The target was a DUF2889 domain-containing protein from Desulfomonile tiedjei.

Target sequence: MLLYSRMKSIGVQVQGPESRVVSGVLEDELYGMECHIQVSCPDFTITSVQARMKRFTTIRCPRAMEAFTRAEGWKFDAELNGKIKKEIGRLGCRHMAVLMVDCCRSLARAEFARELQAAQKSDPNLDKKSFIQDFFGKYPSLSGYLKLQ

Starting binder sequence: NAFEEIASKLNERRKERLKRVLERFVGAENLIGHEVVIELFDESDGRDRRPFYVLDQEQIRRLLAVLQ

The two are predicted to dock like this:
Amino acid sequence: MLLYSRMKSIGVQVQGPESRVVSGVLEDELYGMECHIQVSCPDFTITSVQARMKRFTTIRCPRAMEAFTRAEGWKFDAELNGKIKKEIGRLGCRHMAVLMVDCCRSLARAEFARELQAAQKSDPNLDKKSFIQDFFGKYPSLSGYLKLQ
Amino acid sequence: NAFEEIASKLNERRKERLKRVLERFVGAENLIGHEVVIELFDESDGRDRRPFYVLDQEQIRRLLAVLQ
Repeated sequence: MLLYSRMKSIGVQVQGPESRVVSGVLEDELYGMECHIQVSCPDFTITSVQARMKRFTTIRCPRAMEAFTRAEGWKFDAELNGKIKKEIGRLGCRHMAVLMVDCCRSLARAEFARELQAAQKSDPNLDKKSFIQDFFGKYPSLSGYLKLQ
Repeated sequence: NAFEEIASKLNERRKERLKRVLERFVGAENLIGHEVVIELFDESDGRDRRPFYVLDQEQIRRLLAVLQ
């Protein structure tokens, strides 16, 4: 017998040359939640966070959604995911904090994949090490965040 | 075949929830990344056996077709 099902969908969208939006939805038997994160490029700084609980088990979770704006101004660096979990998850909803971390990872991975694919199309003999070095030169904070090495 | 297996484990309520999640970003403008993660926990599974299905855009489309 299936005891529970949890389903997440994360979409990453370009909102102009210097802006990205990542949106996440989580649905399970207990929770329905959304997270929308706007990020500036090339510095990869969070500029806006909107978190919303559609279904929940306690009133505390909806009240804690305001804590998520604390991440505005934070950079995608090696400490980001830990800060989200500790400074926002503990004060608010742990499930939403996990969704936010997943969104941030998906955004960074999507940008890397998109630029790698474009570079490979332009140069079928592309040296991946050189590409990675150039990518982290363009997005310095991501070198600690993605841990491709 | 993995998609038929996922569908066979879900009742209609869970299928409708999955359809909504799968469709959330279909057709979205300027989409550069889309992933779906499905976690199912069955009573017959052990504690270390929580199958995770991570779906890319093509797999999302194929699962939607199975769930019609």

All structures and binding outcomes described here were predicted by computation, and none was measured in an experiment.

Trial 1, F41L, left computed binding about the same. Binder F41 lay in a strand, hydrogen bonding through its backbone to target L3 and Y4 and packing against both. Leucine kept the hydrogen bonds and the Y4 packing but no longer packed against L3, which suggested that the aromatic ring was dispensable. The starting design remained the baseline.

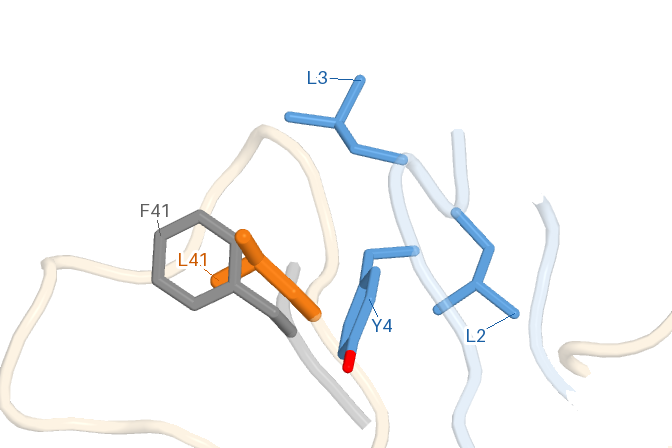
F41L beside target L2, L3 and Y4, with the old side chain in gray, the new one in orange and target residues in blue. In every panel, a dashed line is a polar contact in that particular model; the text follows the consensus of the predictions, so the two can differ.

Trial 2, R14W+R24V+I32K+E39P, was strongly disfavored by the calculation. No reliable bound structure emerged, so only the old contacts offered clues. Binder R14 had formed a salt bridge with target E29, R24 had touched target V25, and I32 had nestled against target V12, V14 and R114. Binder E39 had paired with the backbone of target R6, a role that proline suits poorly because it lacks an amide hydrogen. Any of these substitutions could have contributed.

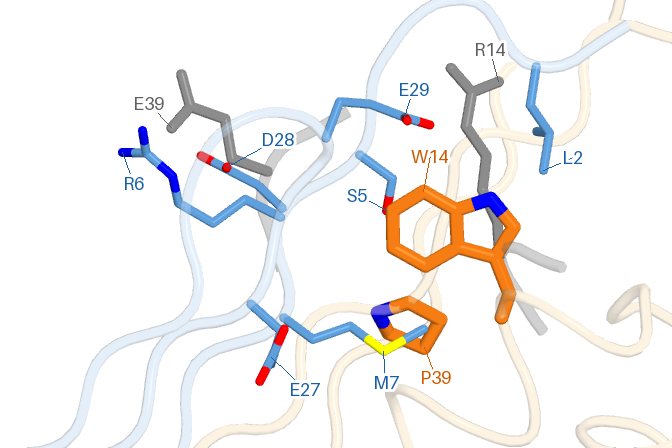
R14W and E39P, with target L2, R6, M7 and E29 among the surrounding residues.

Trial 3, N30T, was expected to hurt binding. This binder loop position kept its backbone hydrogen bond with target V14, but threonine exchanged packing against V14 for a hydrogen bond to target Q13. The new bond apparently did not make up for the fit of asparagine.

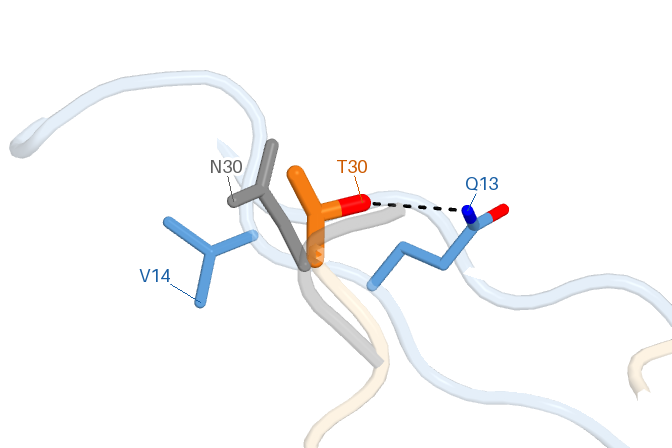
N30T next to target Q13 and V14.

In trial 4, L10A, computed binding went down. Binder L10 had reached from a loop to target M7, whereas alanine made no lasting contact. Binder R17 also lost its packing against M7, and binder R20 came near the like-charged target K54. Although binder I38 gained contact with M7, the leucine seemed to provide useful hydrophobic cover for that methionine.

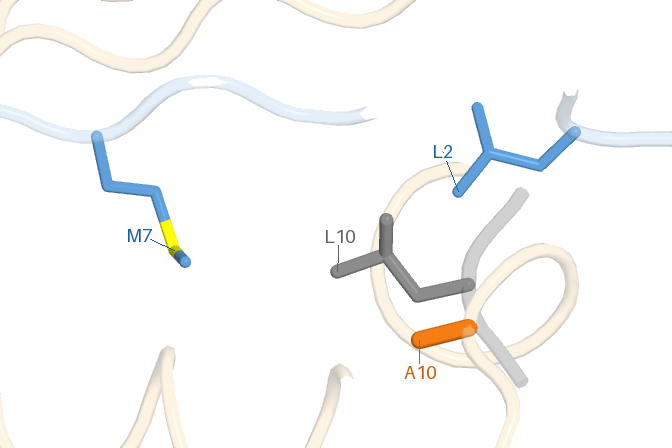
L10A with target L2 and M7.

Trial 5, F25A+V36D+F41L+D42P, sent computed binding sharply down. The variant could not be placed on the target with confidence. Alanine removed the ring that had covered target S9, I10, G11 and S23, aspartate put a charge where valine had met target S9, and proline constrained the strand where binder D42 had bonded to the backbone of target M1. Since F41L alone had been neutral, suspicion fell on the other substitutions.

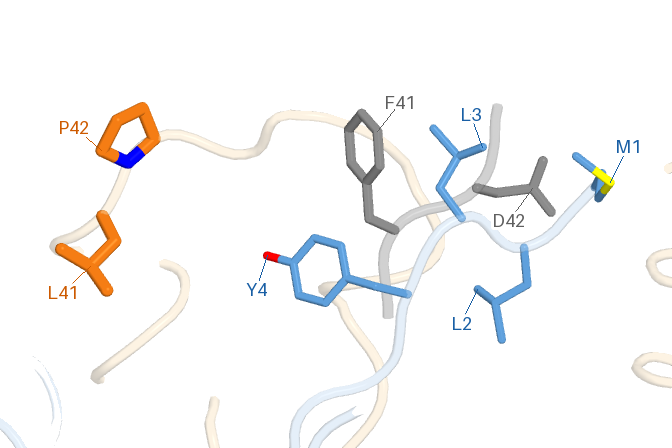
F41L and D42P near target M1 to Y4, with the variant laid onto the baseline's pose.

Trial 6, R14F+I32M+H34I+I38D, was heavily disfavored by the calculation. It gave no trustworthy binding arrangement. The new side chains could supply neither binder R14's salt bridge to target E29 nor binder H34's hydrogen bond to target S9. Binder I38 had only grazed target R6 and M7, though a charge there might have disturbed the binder's own fold. These effects could not be separated.

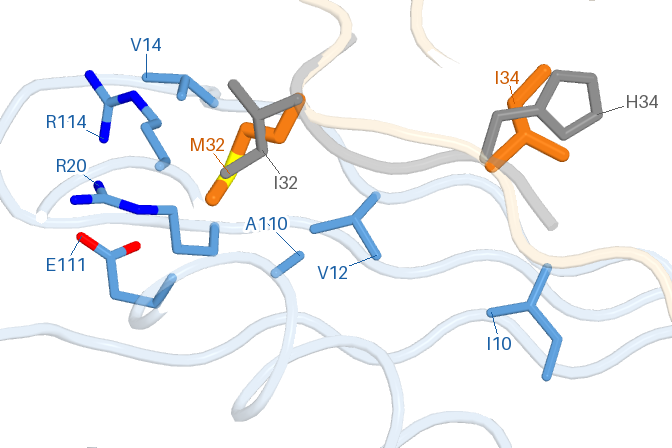
I32M and H34I among target I10, V12, V14, A110 and R114.

Trial 7, L18V, lowered computed binding. Both residues touched target M7 from the binder's second helix, but the surrounding packing shifted: binder R17 left M7 and binder V21 left target K8, while binder L22 and I38 reached M7. Valine is shorter than leucine and less comfortable in a helix, and either property might have explained the loss.

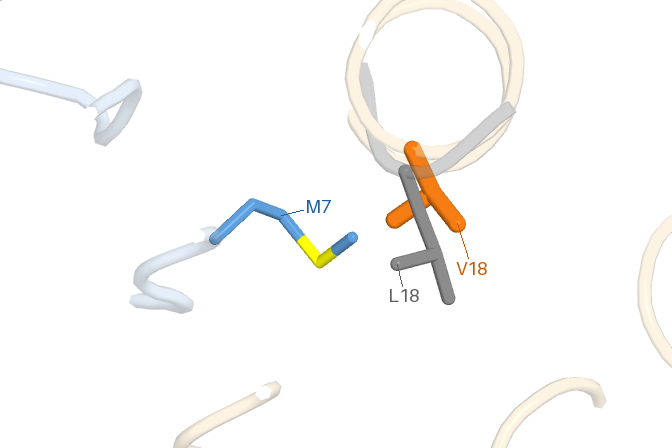
L18V beside target M7.

Trial 8, G33Y, made little difference to computed binding. Tyrosine preserved the binder strand's backbone pairing with target V12 and added packing against target V12, S106 and A110. There was evidently room for a large ring here, but the extra contact brought no clear benefit, and the baseline kept glycine.

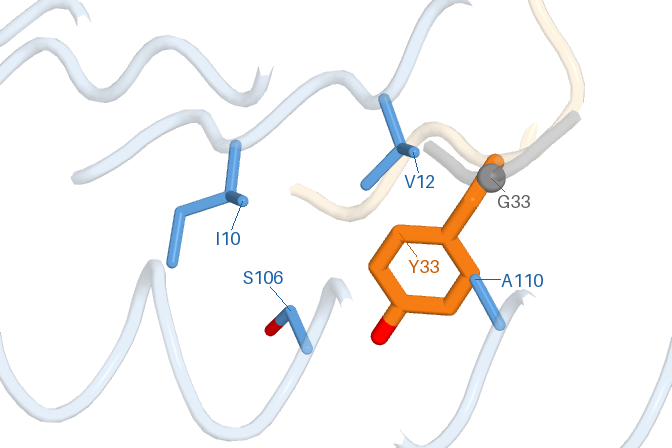
G33Y with target I10, V12, S106 and A110.

Trial 9, L31V, was neither favored nor disfavored by the calculation. In the binder loop, leucine had rested against target G11, while valine leaned on target Q13. Binder F25 likewise gained Q13 and lost target S9, and binder V21 lost its hydrogen bond to S9. The region appeared able to rearrange around a smaller hydrophobic residue, but the substitution was not kept.

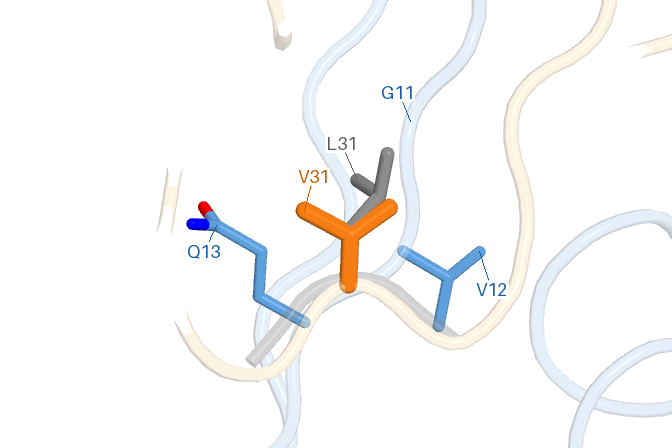
L31V alongside target G11, V12 and Q13.

With trial 10, F25P, computed binding fell. From the second helix, binder F25 had spread across target S9, I10, G11 and S23, where the small glycine and serines left space for a ring. Proline maintained none of this packing. The missing cover was the simplest explanation, although proline may also have strained the helix.

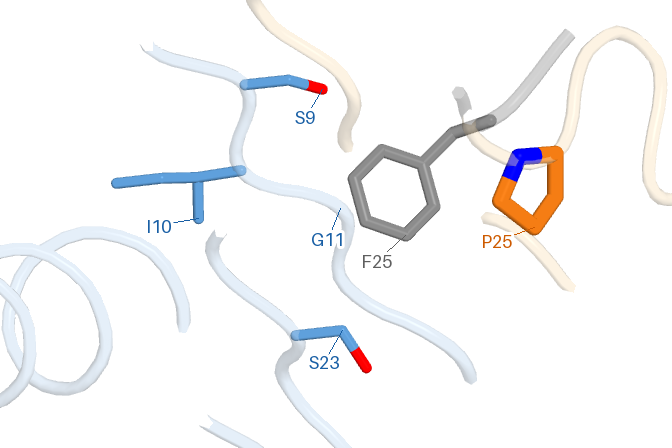
F25P facing target S9, I10, G11 and S23.

Trial 11, V21A+G33S+E39K+E43Y, left computed binding roughly level. Binder A21 gave up valine's packing against target M7, K8, S9 and E27 but kept the backbone hydrogen bond to S9. The substituted strand residues still paired with target V12, R6 and M1, even with the charge reversed at position 39. Gains such as binder S33 touching target V12 might have offset the losses. The baseline stayed unchanged.

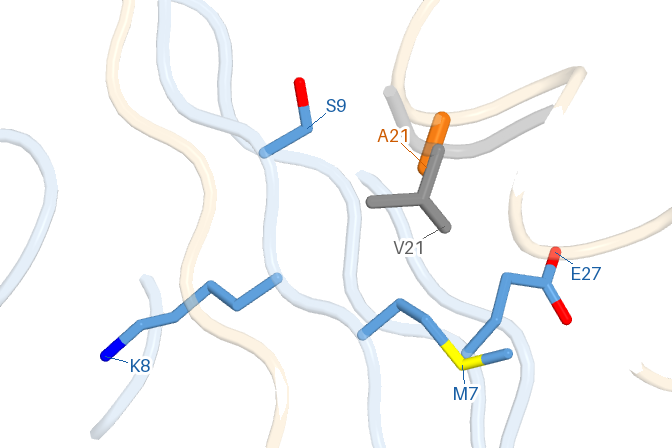
V21A with target M7, K8, S9 and E27.

Trial 12, K9R+N30S+I32M+F41N, was expected to hurt binding greatly. Binder M32 reached more widely than isoleucine, including to target A110 and E111, while R9 had no persistent partner. Binder S30 traded packing against target V14 for a bond to Q13, as threonine had, and N41 lost packing against target L3. Leucine had shed that same L3 contact harmlessly, so any cost at position 41 more likely came from polarity or poorer strand preference. No single cause was isolated.

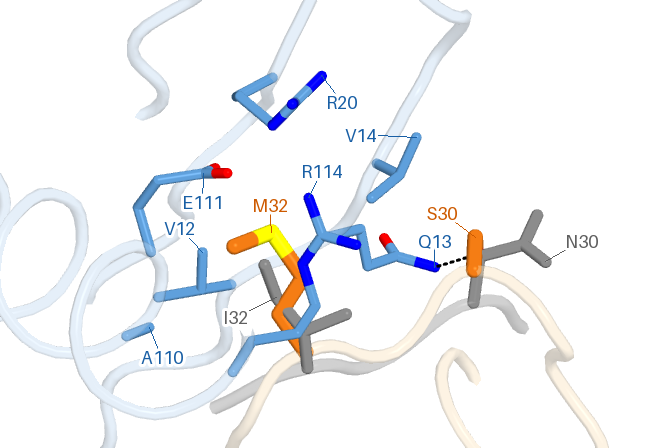
I32M and N30S near target V12, Q13, V14, A110, E111 and R114.

Trial 13, R50K, was essentially neutral in the calculation. Binder R50, in a loop, had only brushed target Y4, and lysine made no consistent contact. Binder D42 also lost its hydrogen bond to target M1 without evident cost. This conservative substitution at the edge of the interface was not carried forward.

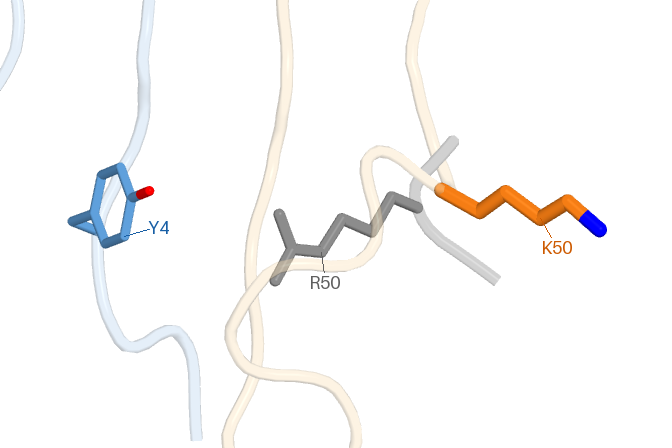
R50K near target Y4.

In trial 14, K9Y+R14Q+L18M+F25N, computed binding dropped steeply. Binder Y9 gained packing against target L2, and M18 still met target M7. However, binder Q14 replaced the salt bridge to target E29 with a hydrogen bond and lost arginine's hold on target L2, while N25 scarcely reached the patch that phenylalanine had covered. Both losses were plausible causes, the latter echoing F25P.

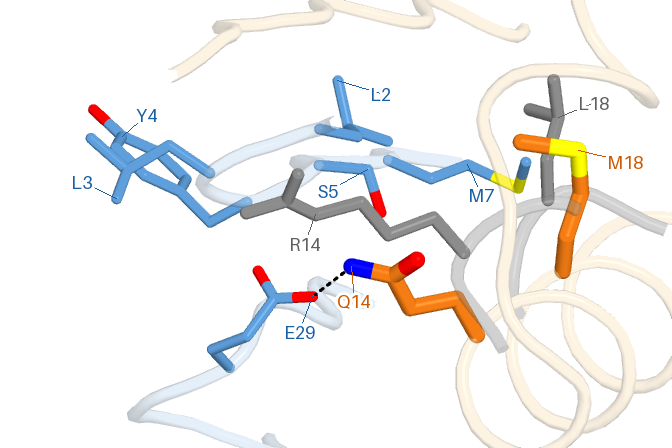
R14Q and L18M with target L2, S5, M7 and E29.

Trial 15, L31E, was strongly disfavored by the calculation. Glutamate only skimmed target G11, V12 and Q13, where leucine had packed against G11. Farther off, binder R17 lost contact with target M7 and D28, and a new salt bridge from binder R24 to target E34 did not rescue the design. Because valine had been tolerated, position 31 seemed to need hydrophobic character more than leucine's exact shape.

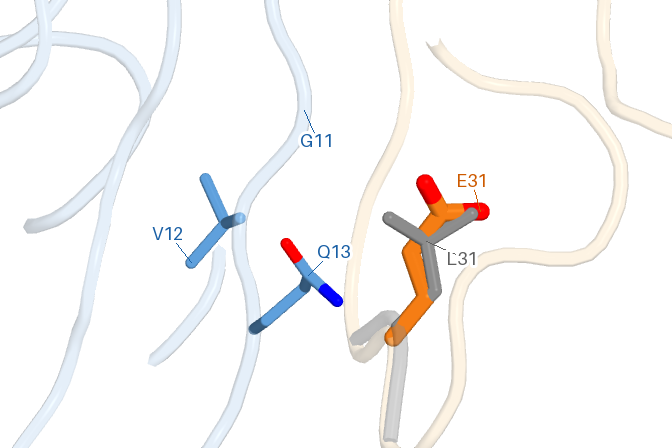
L31E beside target G11, V12 and Q13.

Trial 16, V36A, was expected to help binding. Valine in the binder strand had pressed against target S9, whereas alanine made only glancing contact with target K8 and S9. No new interaction explained the gain, though a smaller side chain may have let the paired strands settle together more easily. The V36A design became the baseline.

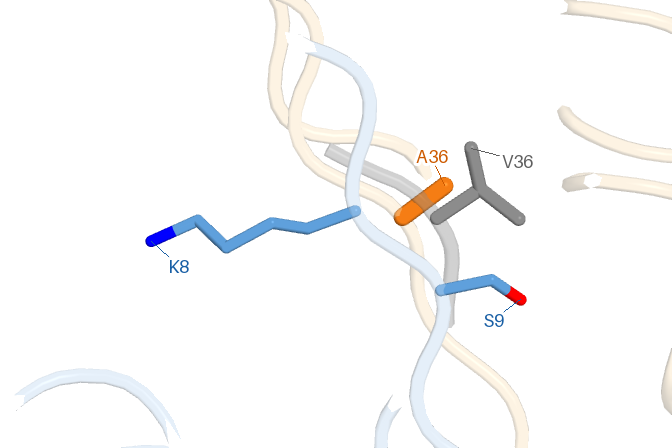
V36A next to target K8 and S9.

In trial 17, A2I+V37T+D42A+E43I, computed binding went up. Binder A42 packed against target L2 in place of aspartate's hydrogen bond to target M1, and I43 retained both the backbone pairing with M1 and the packing against target L3. Removing acidic groups beside this hydrophobic stretch may have helped. Binder T37 kept its backbone bond to target K8 but lost the packing, and I2 had no stable target contact. No substitution could be credited alone, and all four joined V36A in the baseline.

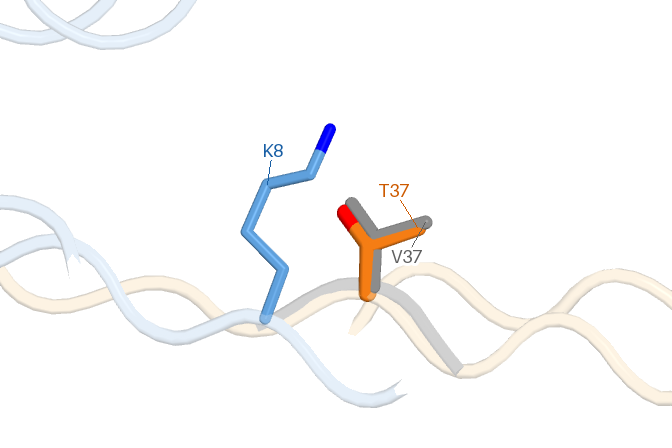
V37T beside target K8.

Trial 18, A36H, brought computed binding down sharply. Histidine restored packing against target S9, but binder R17 lost a hydrogen bond to target S5 and binder R24 lost a salt bridge to target E34, both present in the baseline by then. With alanine preferred to both valine and histidine, the likely lesson was that bulk here crowded the interface and disturbed the binder's second helix.

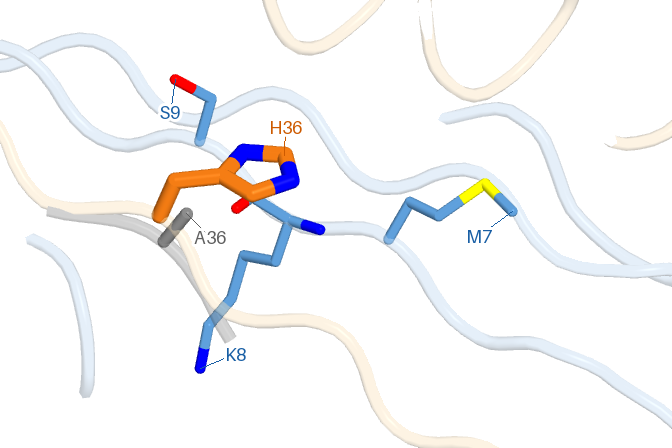
A36H with target M7, K8 and S9.

Trial 19, F25Y+G33L+E35S+I38Y, was expected to hurt binding severely. No dependable model of the complex was obtained. Binder Y25 added a hydroxyl to the ring that had lain over target G11, S35 shortened a residue that had hydrogen bonded to target S106, and Y38 added bulk near target R6. Position 33 had already accepted tyrosine, making size there a less likely culprit, but the cause remained unresolved.

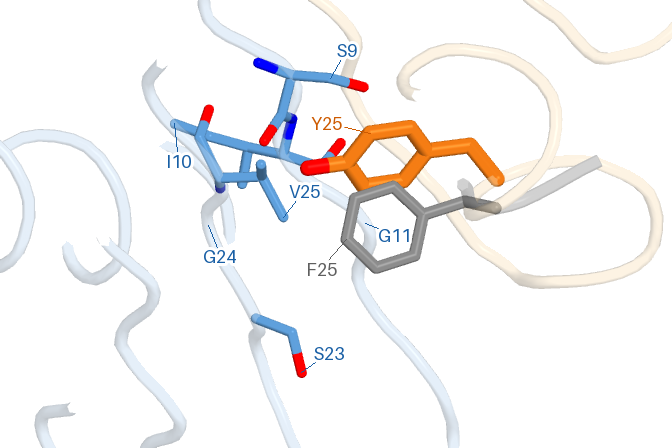
F25Y near target S9 to G11 and S23 to V25, with the variant laid onto the baseline's pose.

The best design overall came from trial 17 and carried A2I+V36A+V37T+D42A+E43I. Its computed binding was far better than that of the starting design, and its interface was predicted with confidence.

Final binder sequence: NIFEEIASKLNERRKERLKRVLERFVGAENLIGHEATIELFAISDGRDRRPFYVLDQEQIRRLLAVLQ

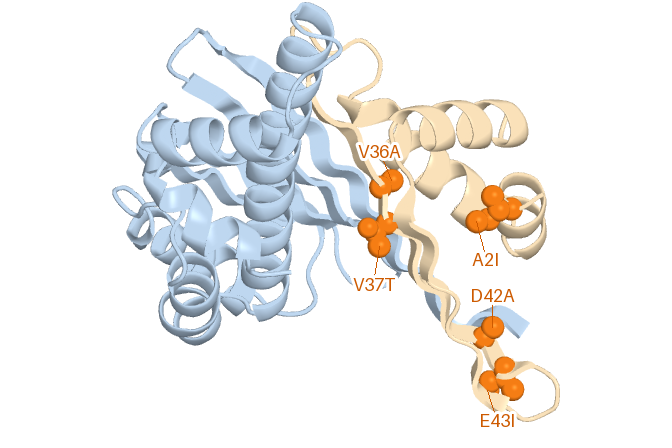
The whole final complex, with the target in pale blue, the binder in pale orange and side chains that differ from the start as orange spheres.

The predictions favored a binder that laid a strand along the target's first residues, with binder positions 32 to 43 making backbone hydrogen bonds from target V12 back to M1. Several side chains on this strand could vary, including those at 33, 39 and 43, and position 41 accepted phenylalanine or leucine. Position 36 did best with a small alanine. Nonpolar residues at 42 and 43, facing target L2 and L3, were favored as part of a group. At the other end, the calculation preferred binder N30 against target V14 and a hydrophobic residue at 31, while I32 packed against target V12 and V14 but was never tested alone.

Alongside the strand, the predictions favored leucines at binder positions 10 and 18 around target M7, and phenylalanine at 25 over target S9 to G11. The best design also kept binder R14 and R17 paired with target E29, although their separate worth was not established. The substitutions to avoid were those that put bulk at 36, placed a negative charge at 31, or trimmed the hydrophobic side chains at 10, 18 and 25. Proline or a new aspartate in the strand was also suspect, on evidence from combined substitutions only. Added contact alone did not reliably raise computed binding.